# Side-chain swaps in a nanobody against a BppU N-terminal domain-containing protein

The target was a BppU N-terminal domain-containing protein from Streptosporangiaceae.

Target sequence: MAGIYRLKIDQGSTVKRALRWLRNGVPVDLTGAKARMEIRTSAGGTLLHRLDTINGGLVLGGTDGTIQILIPAAASTAWGTLQGVYDLEVIFPDETVTRLIQGTVAISAEVTTGE

Starting nanobody, numbered sequentially along the chain: QVKLEESGGGLVQAGGSLRLSCAASERLFDNSSVAWFRQAPGAEREFVAVIYWNDGDTYYADSVKGRFTISRDNAKVTVYLQMNNLKREDTAVYFCAVLRIIPVDDGIIIYDYWGQGTQVTVSS

Modelled complex:
């Protein structure tokens, strides 16, 4: 069962968010795991951005139980002002899939626009 | 030390009712989701119901919709699962699980805690 976490993104800024996952006080071992996260306009809606352990948008920290979410500034600059939803799933080596967090994404428009 | 204690399990006839309780040893539930899972012998653990503590939103597995109700009591720091019209397929060990999110600088810490389980047996 996923935790609910509202992700707030300032458009045009690099996003770095660090997650640490503890079970009964102990870091969850993510060695050999994969992770994926899609940001969409709604459940089943248009894909706005995909992060995973292959494209580098999600970086797992092995025995430390950490997941780093990385969104480059250029990606969010292209979205405009929008609202969305997301979930983040971890896939363990035994193919167990855990939806760790889900929620809404609030993206604030840039005030200063470049050319 | 955080402890989750499930109670209220037992033997019940088909069509009967039970109420399970999940109590925390401390104020664990703020900014959390609290869920019930169950595991029948030889089966994988499956989701039953969840309540999101702050807003009271609830969600149910299709197999229990209309028969089970998850609820909370803030004063007692307790979550309940009211199980009505019980069927033989509801026989399982029921687990309480809590997932709590704590904001920190530049991120979050996600804690999950699991109880030891309580047996529910539905006879014909």
């Amino acid at each position: 069962m996923a935790g609910i976490y509202r992700l707030k993104i300032d458009q045009g800024s690099t996003v770095k968010r660090a997650l640490r996952w503890l079970r009964n006080g102990v870091p969850v071992d993510l060695t050999g795991a994969k992770a994926r996260m899609e940001i969409r306009t709604s459940a089943g809606g248009t894909l706005l951005h995909r992060l995973d352990t292959i494209n580098g948008g999600l970086v797992l920290g092995g025995t430390d139980g950490t997941i780093q979410i990385l969104i480059p500034a250029a990606a969010s600059t292209a979205w405009g002002t929008l609202q969305g939803v997301y979930d983040l799933e971890v896939i363990f080596p035994d193919e167990t899939v855990t939806r760790l967090i889900q929620g809404t994404v609030a993206i604030s428009a840039e005030v200063t626009t470049g050319e | 030390q955080v402890k989750l204690e499930e109670s209220g399990g037992g033997l019940v006839q088909a069509g009967g009712s039970l109420r399970l309780s999940c109590a925390a040893s401390e104020r664990l539930f703020d900014n959390s989701s609290v869920a019930w899972f169950r595991q029948a012998p030889g089966a994988e653990r499956e989701f039953v119901a969840v309540i999101y503590w702050n807003d009271g939103d609830t969600y149910y597995a299709d197999s229990v919709k209309g028969r089970f109700t998850i609820s909370r009591d803030n004063a007692k720091v307790t979550v309940y699962l009211q199980m009505n019209n019980l069927k033989r397929e509801d026989t399982a060990v029921y687990f309480c699980a809590v997932l709590r999110i704590i904001p920190v600088d530049d991120g979050i810490i996600i804690y999950d805690y699991w109880g030891q389980g309580t047996q529910v047996t539905v006879s014909s």

All structures and changes in binding described here were predicted by computer, not measured.

## D112W

The first candidate replaced the binder's Asp112, in CDR3, which formed a salt bridge with target Arg23 and hydrogen-bonded to Trp21. The swap was predicted to be very harmful, and the starting design remained the baseline. Tryptophan kept the backbone bonds to target Leu22 and Asn24 and lay against Met1 and Leu100, but this apparently could not make up for the lost side-chain interactions.

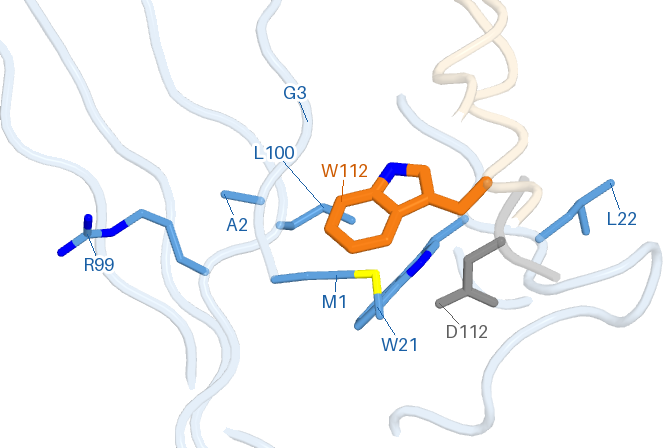
D112W near target Met1, Trp21 and Leu100, with the old side chain gray, the new one orange and the target blue. Here and below, any dashes link polar atoms that lie close in one sampled model; the text goes by what most predictions agree on, which may be fewer bonds.

## D112Y

Tyrosine was tried in place of the same salt-bridging aspartate. It was computed to be unfavorable and was dropped. The ring touched target Met1 and Trp21, and the residue hydrogen-bonded to the Met1 backbone, but Arg23 again lost its partner, the likely cost of both aromatics.

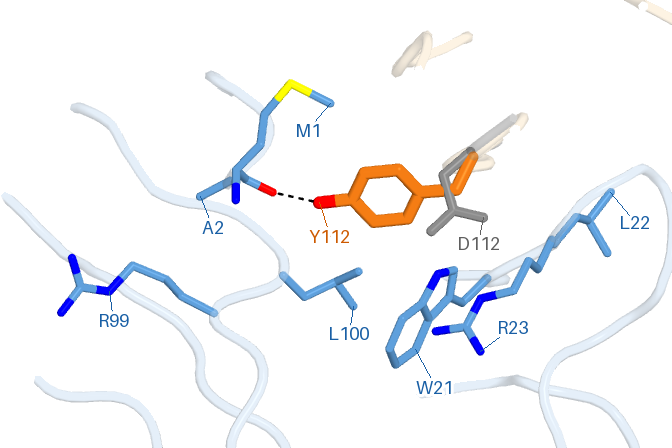
D112Y beside target Met1, Trp21 and Arg23.

## I108M

Binder Ile108, in CDR3, rested on target Tyr5 and Leu19 while its backbone paired with Ala18 and Arg20. Methionine was predicted to be harmless, but was not adopted. It preserved these contacts and reached target Ile101, suggesting that another aliphatic chain could serve this hydrophobic patch.

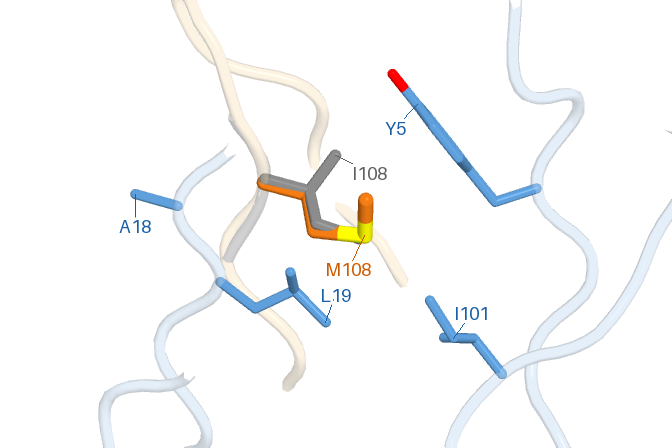
I108M with target Tyr5, Leu19 and Ile101.

## S33T

In CDR1, Ser33 only grazed the target's first three residues. Threonine left predicted binding essentially unchanged, so serine stayed. The new side chain settled against target Met1, probably too small an addition to matter.

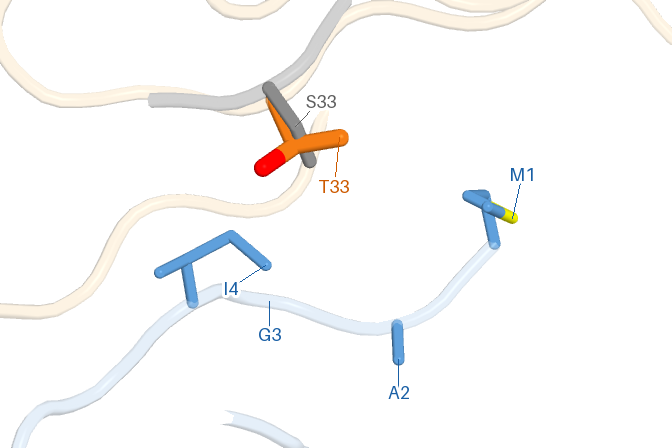
S33T near target Met1, Ala2 and Gly3.

## Y52R

Tyr52 of CDR2 hydrogen-bonded to the backbone of target Ala2 and leaned on Ile4. Arginine was computed to be neutral, and the baseline stood. It found no stable partner, which suggested that the tyrosine's contacts were dispensable.

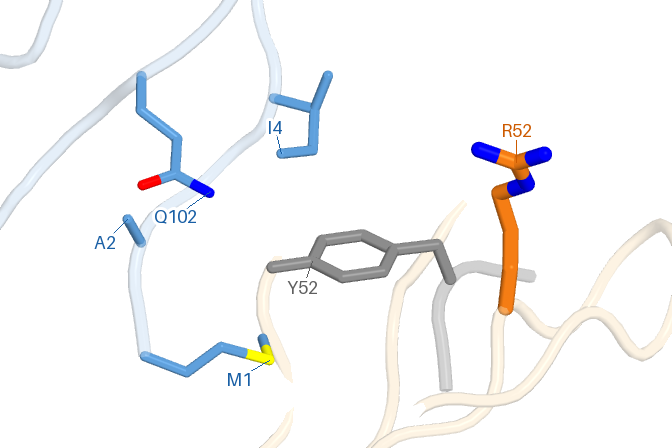
Y52R near target Ala2 and Ile4.

## I110E

Ile110 of CDR3 nestled among target Leu19, Trp21, Leu100 and Ile101, with backbone bonds to Arg20 and Leu22. Glutamate was predicted to destabilize the complex severely and was rejected. No reliable binding geometry emerged, probably because burying a carboxylate among nonpolar groups carries a heavy desolvation cost.

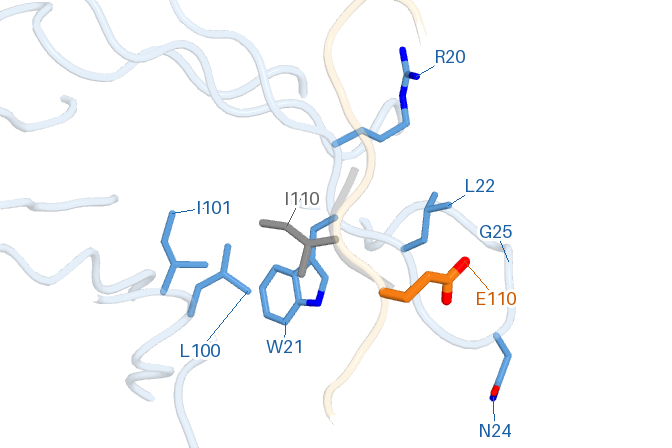
I110E with target Trp21, Leu100 and Ile101.

## I109F

The neighboring binder residue, Ile109, touched target Leu22. Phenylalanine brought neither a predicted gain nor a loss and was set aside, although it also reached Arg20. Side chains alternate sides along a strand, so this one probably faced away from the hydrophobic patch.

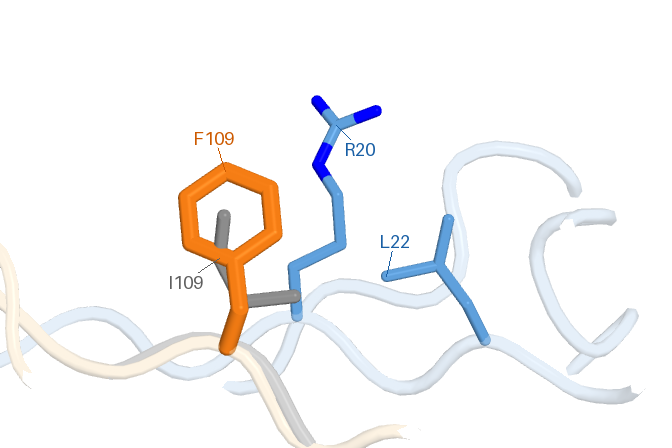
I109F beside target Arg20 and Leu22.

## S33K/I110Y

This candidate changed both Ser33, at the fringe of the target's N-terminus, and Ile110, in the hydrophobic patch. The pair was predicted to be helpful and became the baseline.

Lys33 lay against target Met1 and hydrogen-bonded to the Ala2 backbone. Tyr110 kept the isoleucine's contacts and added a hydrogen bond to the Met1 backbone. Elsewhere, binder Ile108 reached target Ile101, while binder Tyr52 and Ile101 let go of target Ile4 and Tyr5, respectively. A firmer hold on the N-terminus may explain the result, but neither swap was tested alone.

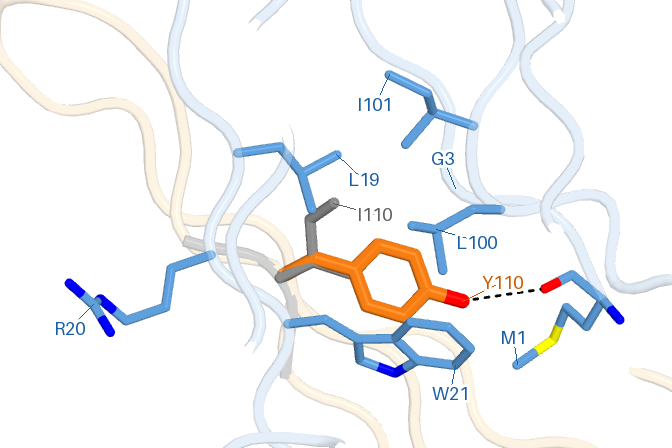
I110Y with target Met1, Leu19, Trp21, Leu100 and Ile101.

## I108G/Y111N

Two CDR3 residues were swapped together: Ile108, which covered target Tyr5, Leu19 and Ile101, and Tyr111, which touched Leu22. The result was a large predicted loss, and both swaps were discarded. The model could not place the binder with confidence. Glycine removes a side chain and loosens the backbone, while asparagine offers little nonpolar surface, so either or both could have been responsible.

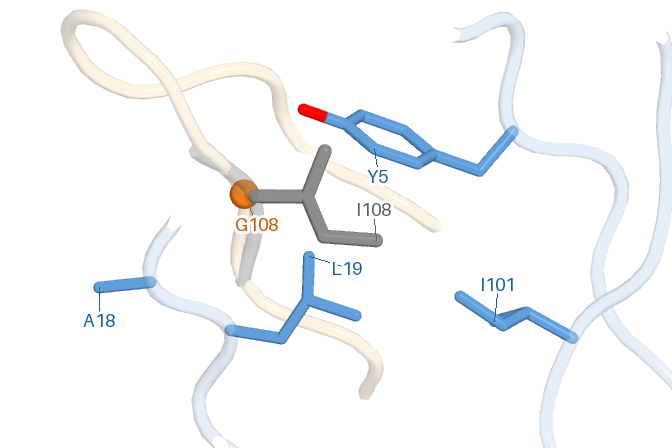
I108G near target Tyr5, Leu19 and Ile101.

## Y111L

Next, binder Tyr111 alone was changed, to leucine, at its contact with target Leu22. This was computed to be favorable and was carried forward. Leucine touched the same residue, so the contacts did not explain the gain; a compact aliphatic group may simply have fitted better.

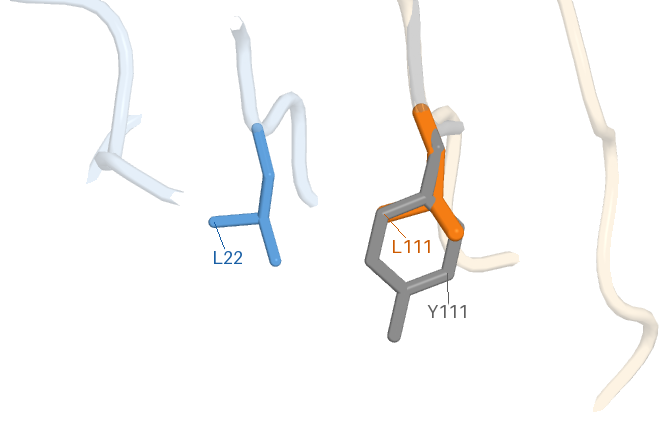
Y111L beside target Leu22.

## D112Y in the S33K/I110Y/Y111L background

Binder Asp112, still paired with target Arg23, was again replaced by tyrosine. This time the swap was predicted to be very harmful, and aspartate stayed. No dependable pose was found. Besides removing the salt bridge, Tyr112 may have competed with the binder's Tyr110 for target Met1.

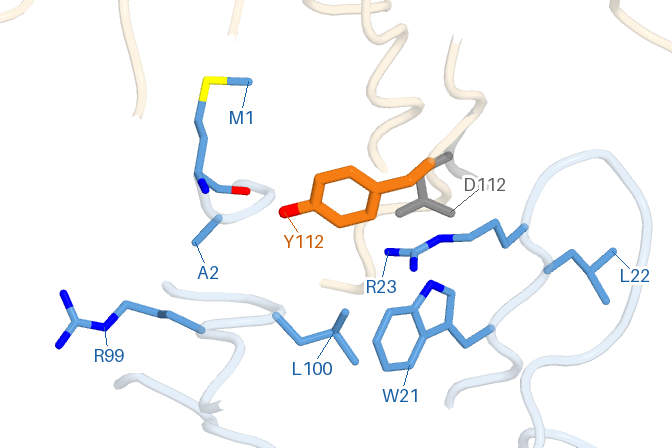
D112Y laid onto the earlier design's pose, near target Met1, Trp21 and Arg23.

## D106G

Asp106 of CDR3 met the target only through a backbone hydrogen bond to Ala18. Glycine was predicted to be harmless, but was not kept. The bond survived, as could be expected of one that needs no side chain.

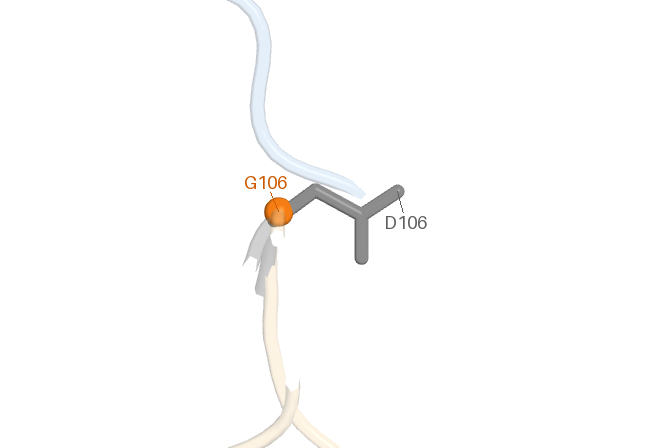
D106G, with no target residue close enough to be drawn.

## L99F

In the baseline, Leu99 of CDR3 merely brushed target Met1, Ala2 and Gly3. Phenylalanine was predicted to stabilize the complex and joined the baseline.

The ring packed against Met1, and the binder's framework Phe47 regained contact with that residue. Binder Ala35 lost touch with Met1, and Tyr110 with target Leu19 and Ile101. Methionine packs well against aromatic rings, and a better enclosure for it probably outweighed those losses.

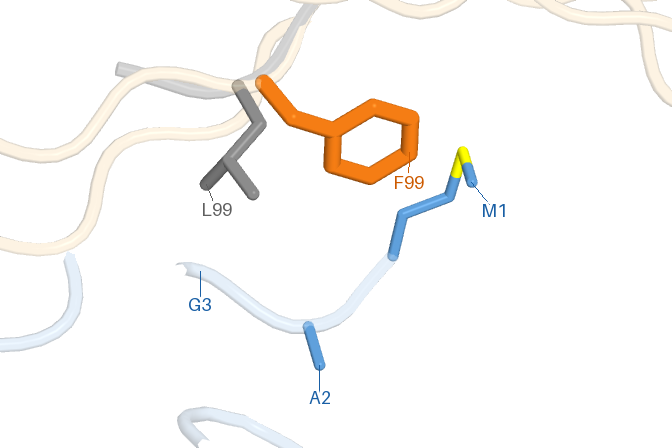
L99F with target Met1, Ala2 and Gly3.

## D106N

Asparagine replaced binder Asp106, whose backbone bonded to target Ala18. Predicted binding hardly moved, and the baseline was retained. The same bond formed, suggesting that the charge was unnecessary.

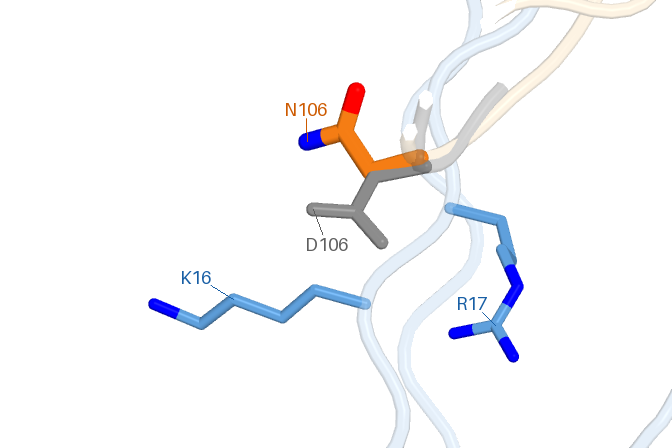
D106N near target Lys16 and Arg17.

## D106Q

The longer glutamine was then tried at this backbone contact. It too was computed to be neutral and was left out. Once more only the bond to target Ala18 appeared, so side-chain length seemed unimportant.

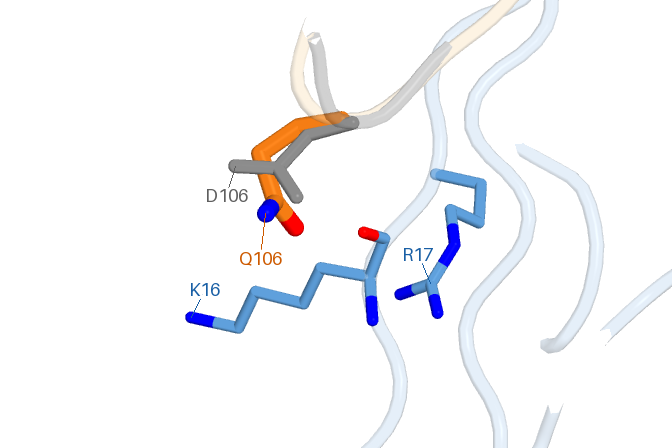
D106Q near target Lys16 and Arg17.

## I109D

Binder Ile109, resting on target Leu22, became aspartate. The swap made no appreciable predicted difference and was not adopted. Aspartate gave up Leu22 for a salt bridge with Arg20, while binder Tyr110 picked up target Gly3. If exposed to water, the new ion pair may have been worth no more than the packing it replaced.

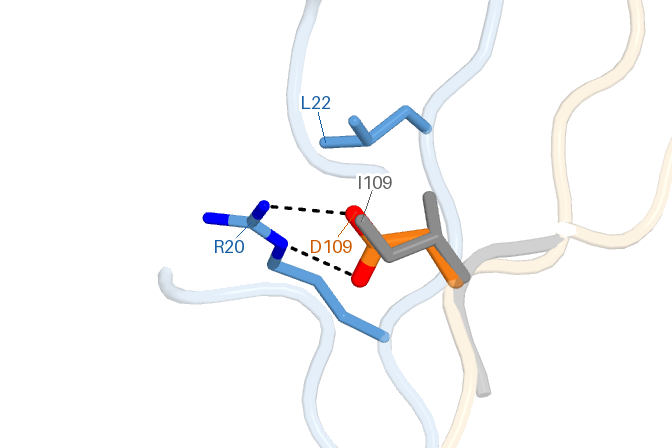
I109D beside target Arg20 and Leu22.

## D106N/I109D

This candidate combined the swaps at the binder's contacts with target Ala18 and Leu22. Together they were predicted to be harmless, and the baseline stayed. Asp109 again paired with target Arg20, and Asn106 added a hydrogen bond to the Lys16 backbone. These polar contacts probably did little more than replace bonds to water.

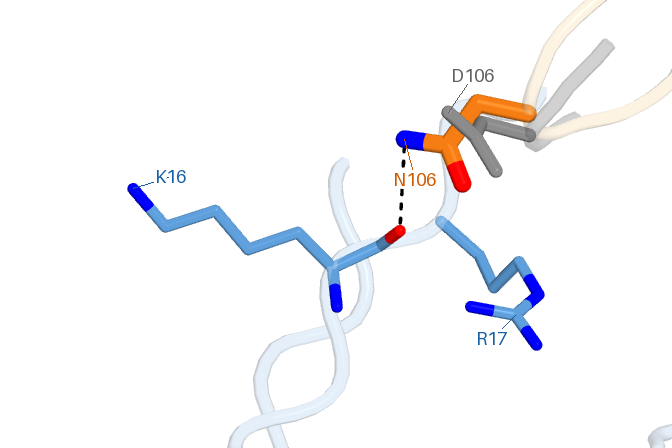
D106N, from the double swap, near target Lys16 and Arg17.

## I108Y

Tyrosine replaced binder Ile108 against target Tyr5, Leu19 and Ile101. It was computed to be strongly unfavorable and was rejected. The backbone bonds and the Tyr5 contact persisted, but packing on Leu19 and Ile101 disappeared. The rigid ring apparently could not fit where isoleucine and methionine had.

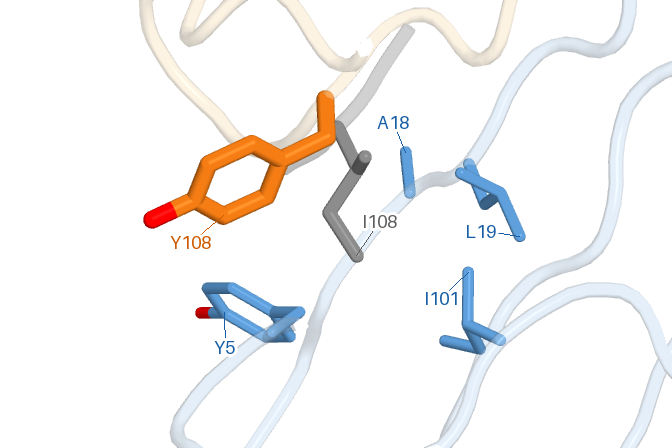
I108Y with target Tyr5, Leu19 and Ile101.

## F99Y

Binder Phe99, which lay against target Met1, was changed to tyrosine. Predicted binding was about the same, so phenylalanine remained. Tyrosine kept the packing and added a hydrogen bond to the Met1 backbone, which suggested that the ring mattered more than the hydroxyl.

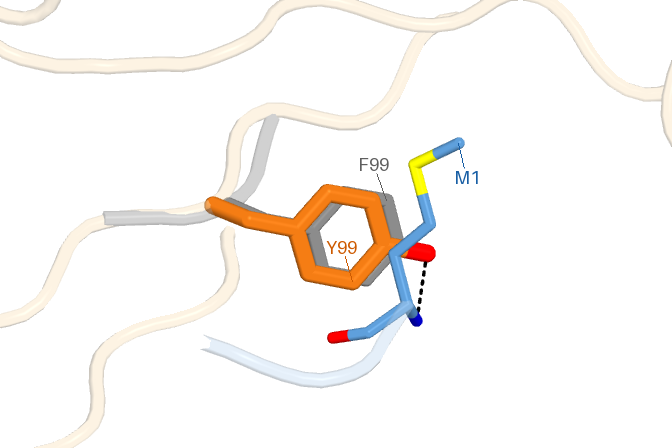
F99Y beside target Met1.

## The final design

The best design carried S33K/L99F/I110Y/Y111L. Its interface was modelled with confidence, and it showed a large predicted gain over the starting nanobody.

Final sequence: QVKLEESGGGLVQAGGSLRLSCAASERLFDNSKVAWFRQAPGAEREFVAVIYWNDGDTYYADSVKGRFTISRDNAKVTVYLQMNNLKREDTAVYFCAVFRIIPVDDGIIYLDYWGQGTQVTVSS

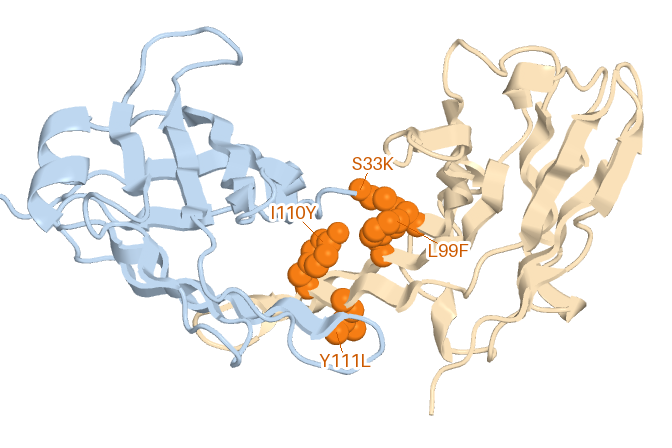
The final complex, with the target pale blue, the binder pale orange and the side chains that differ from the start as orange spheres.

## What the target wanted from a binder

The predictions favored a CDR3 that paired its backbone with the target from Ala18 to Asn24, anchored by binder positions 108, 110 and 112. Position 108 suited isoleucine or methionine against target Tyr5, Leu19 and Ile101. Position 110 suited a large, mostly nonpolar residue against Trp21 and Leu100, and position 112 an aspartate facing Arg23. At 111, leucine was preferred to tyrosine beside target Leu22.

The other favored feature was an enclosure for target Met1, with an aromatic ring at binder position 99 alongside Phe47 and Val50. Lys33 and Tyr110, beneficial as a pair in the predictions, added hydrogen bonds to the target's N-terminal backbone.

Binder positions 52, 106 and 109 tolerated every swap tried, and extra polar contacts at the last two brought no predicted gain. The changes to avoid were aromatics at 112, glutamate at 110, tyrosine at 108, and glycine at 108 combined with asparagine at 111.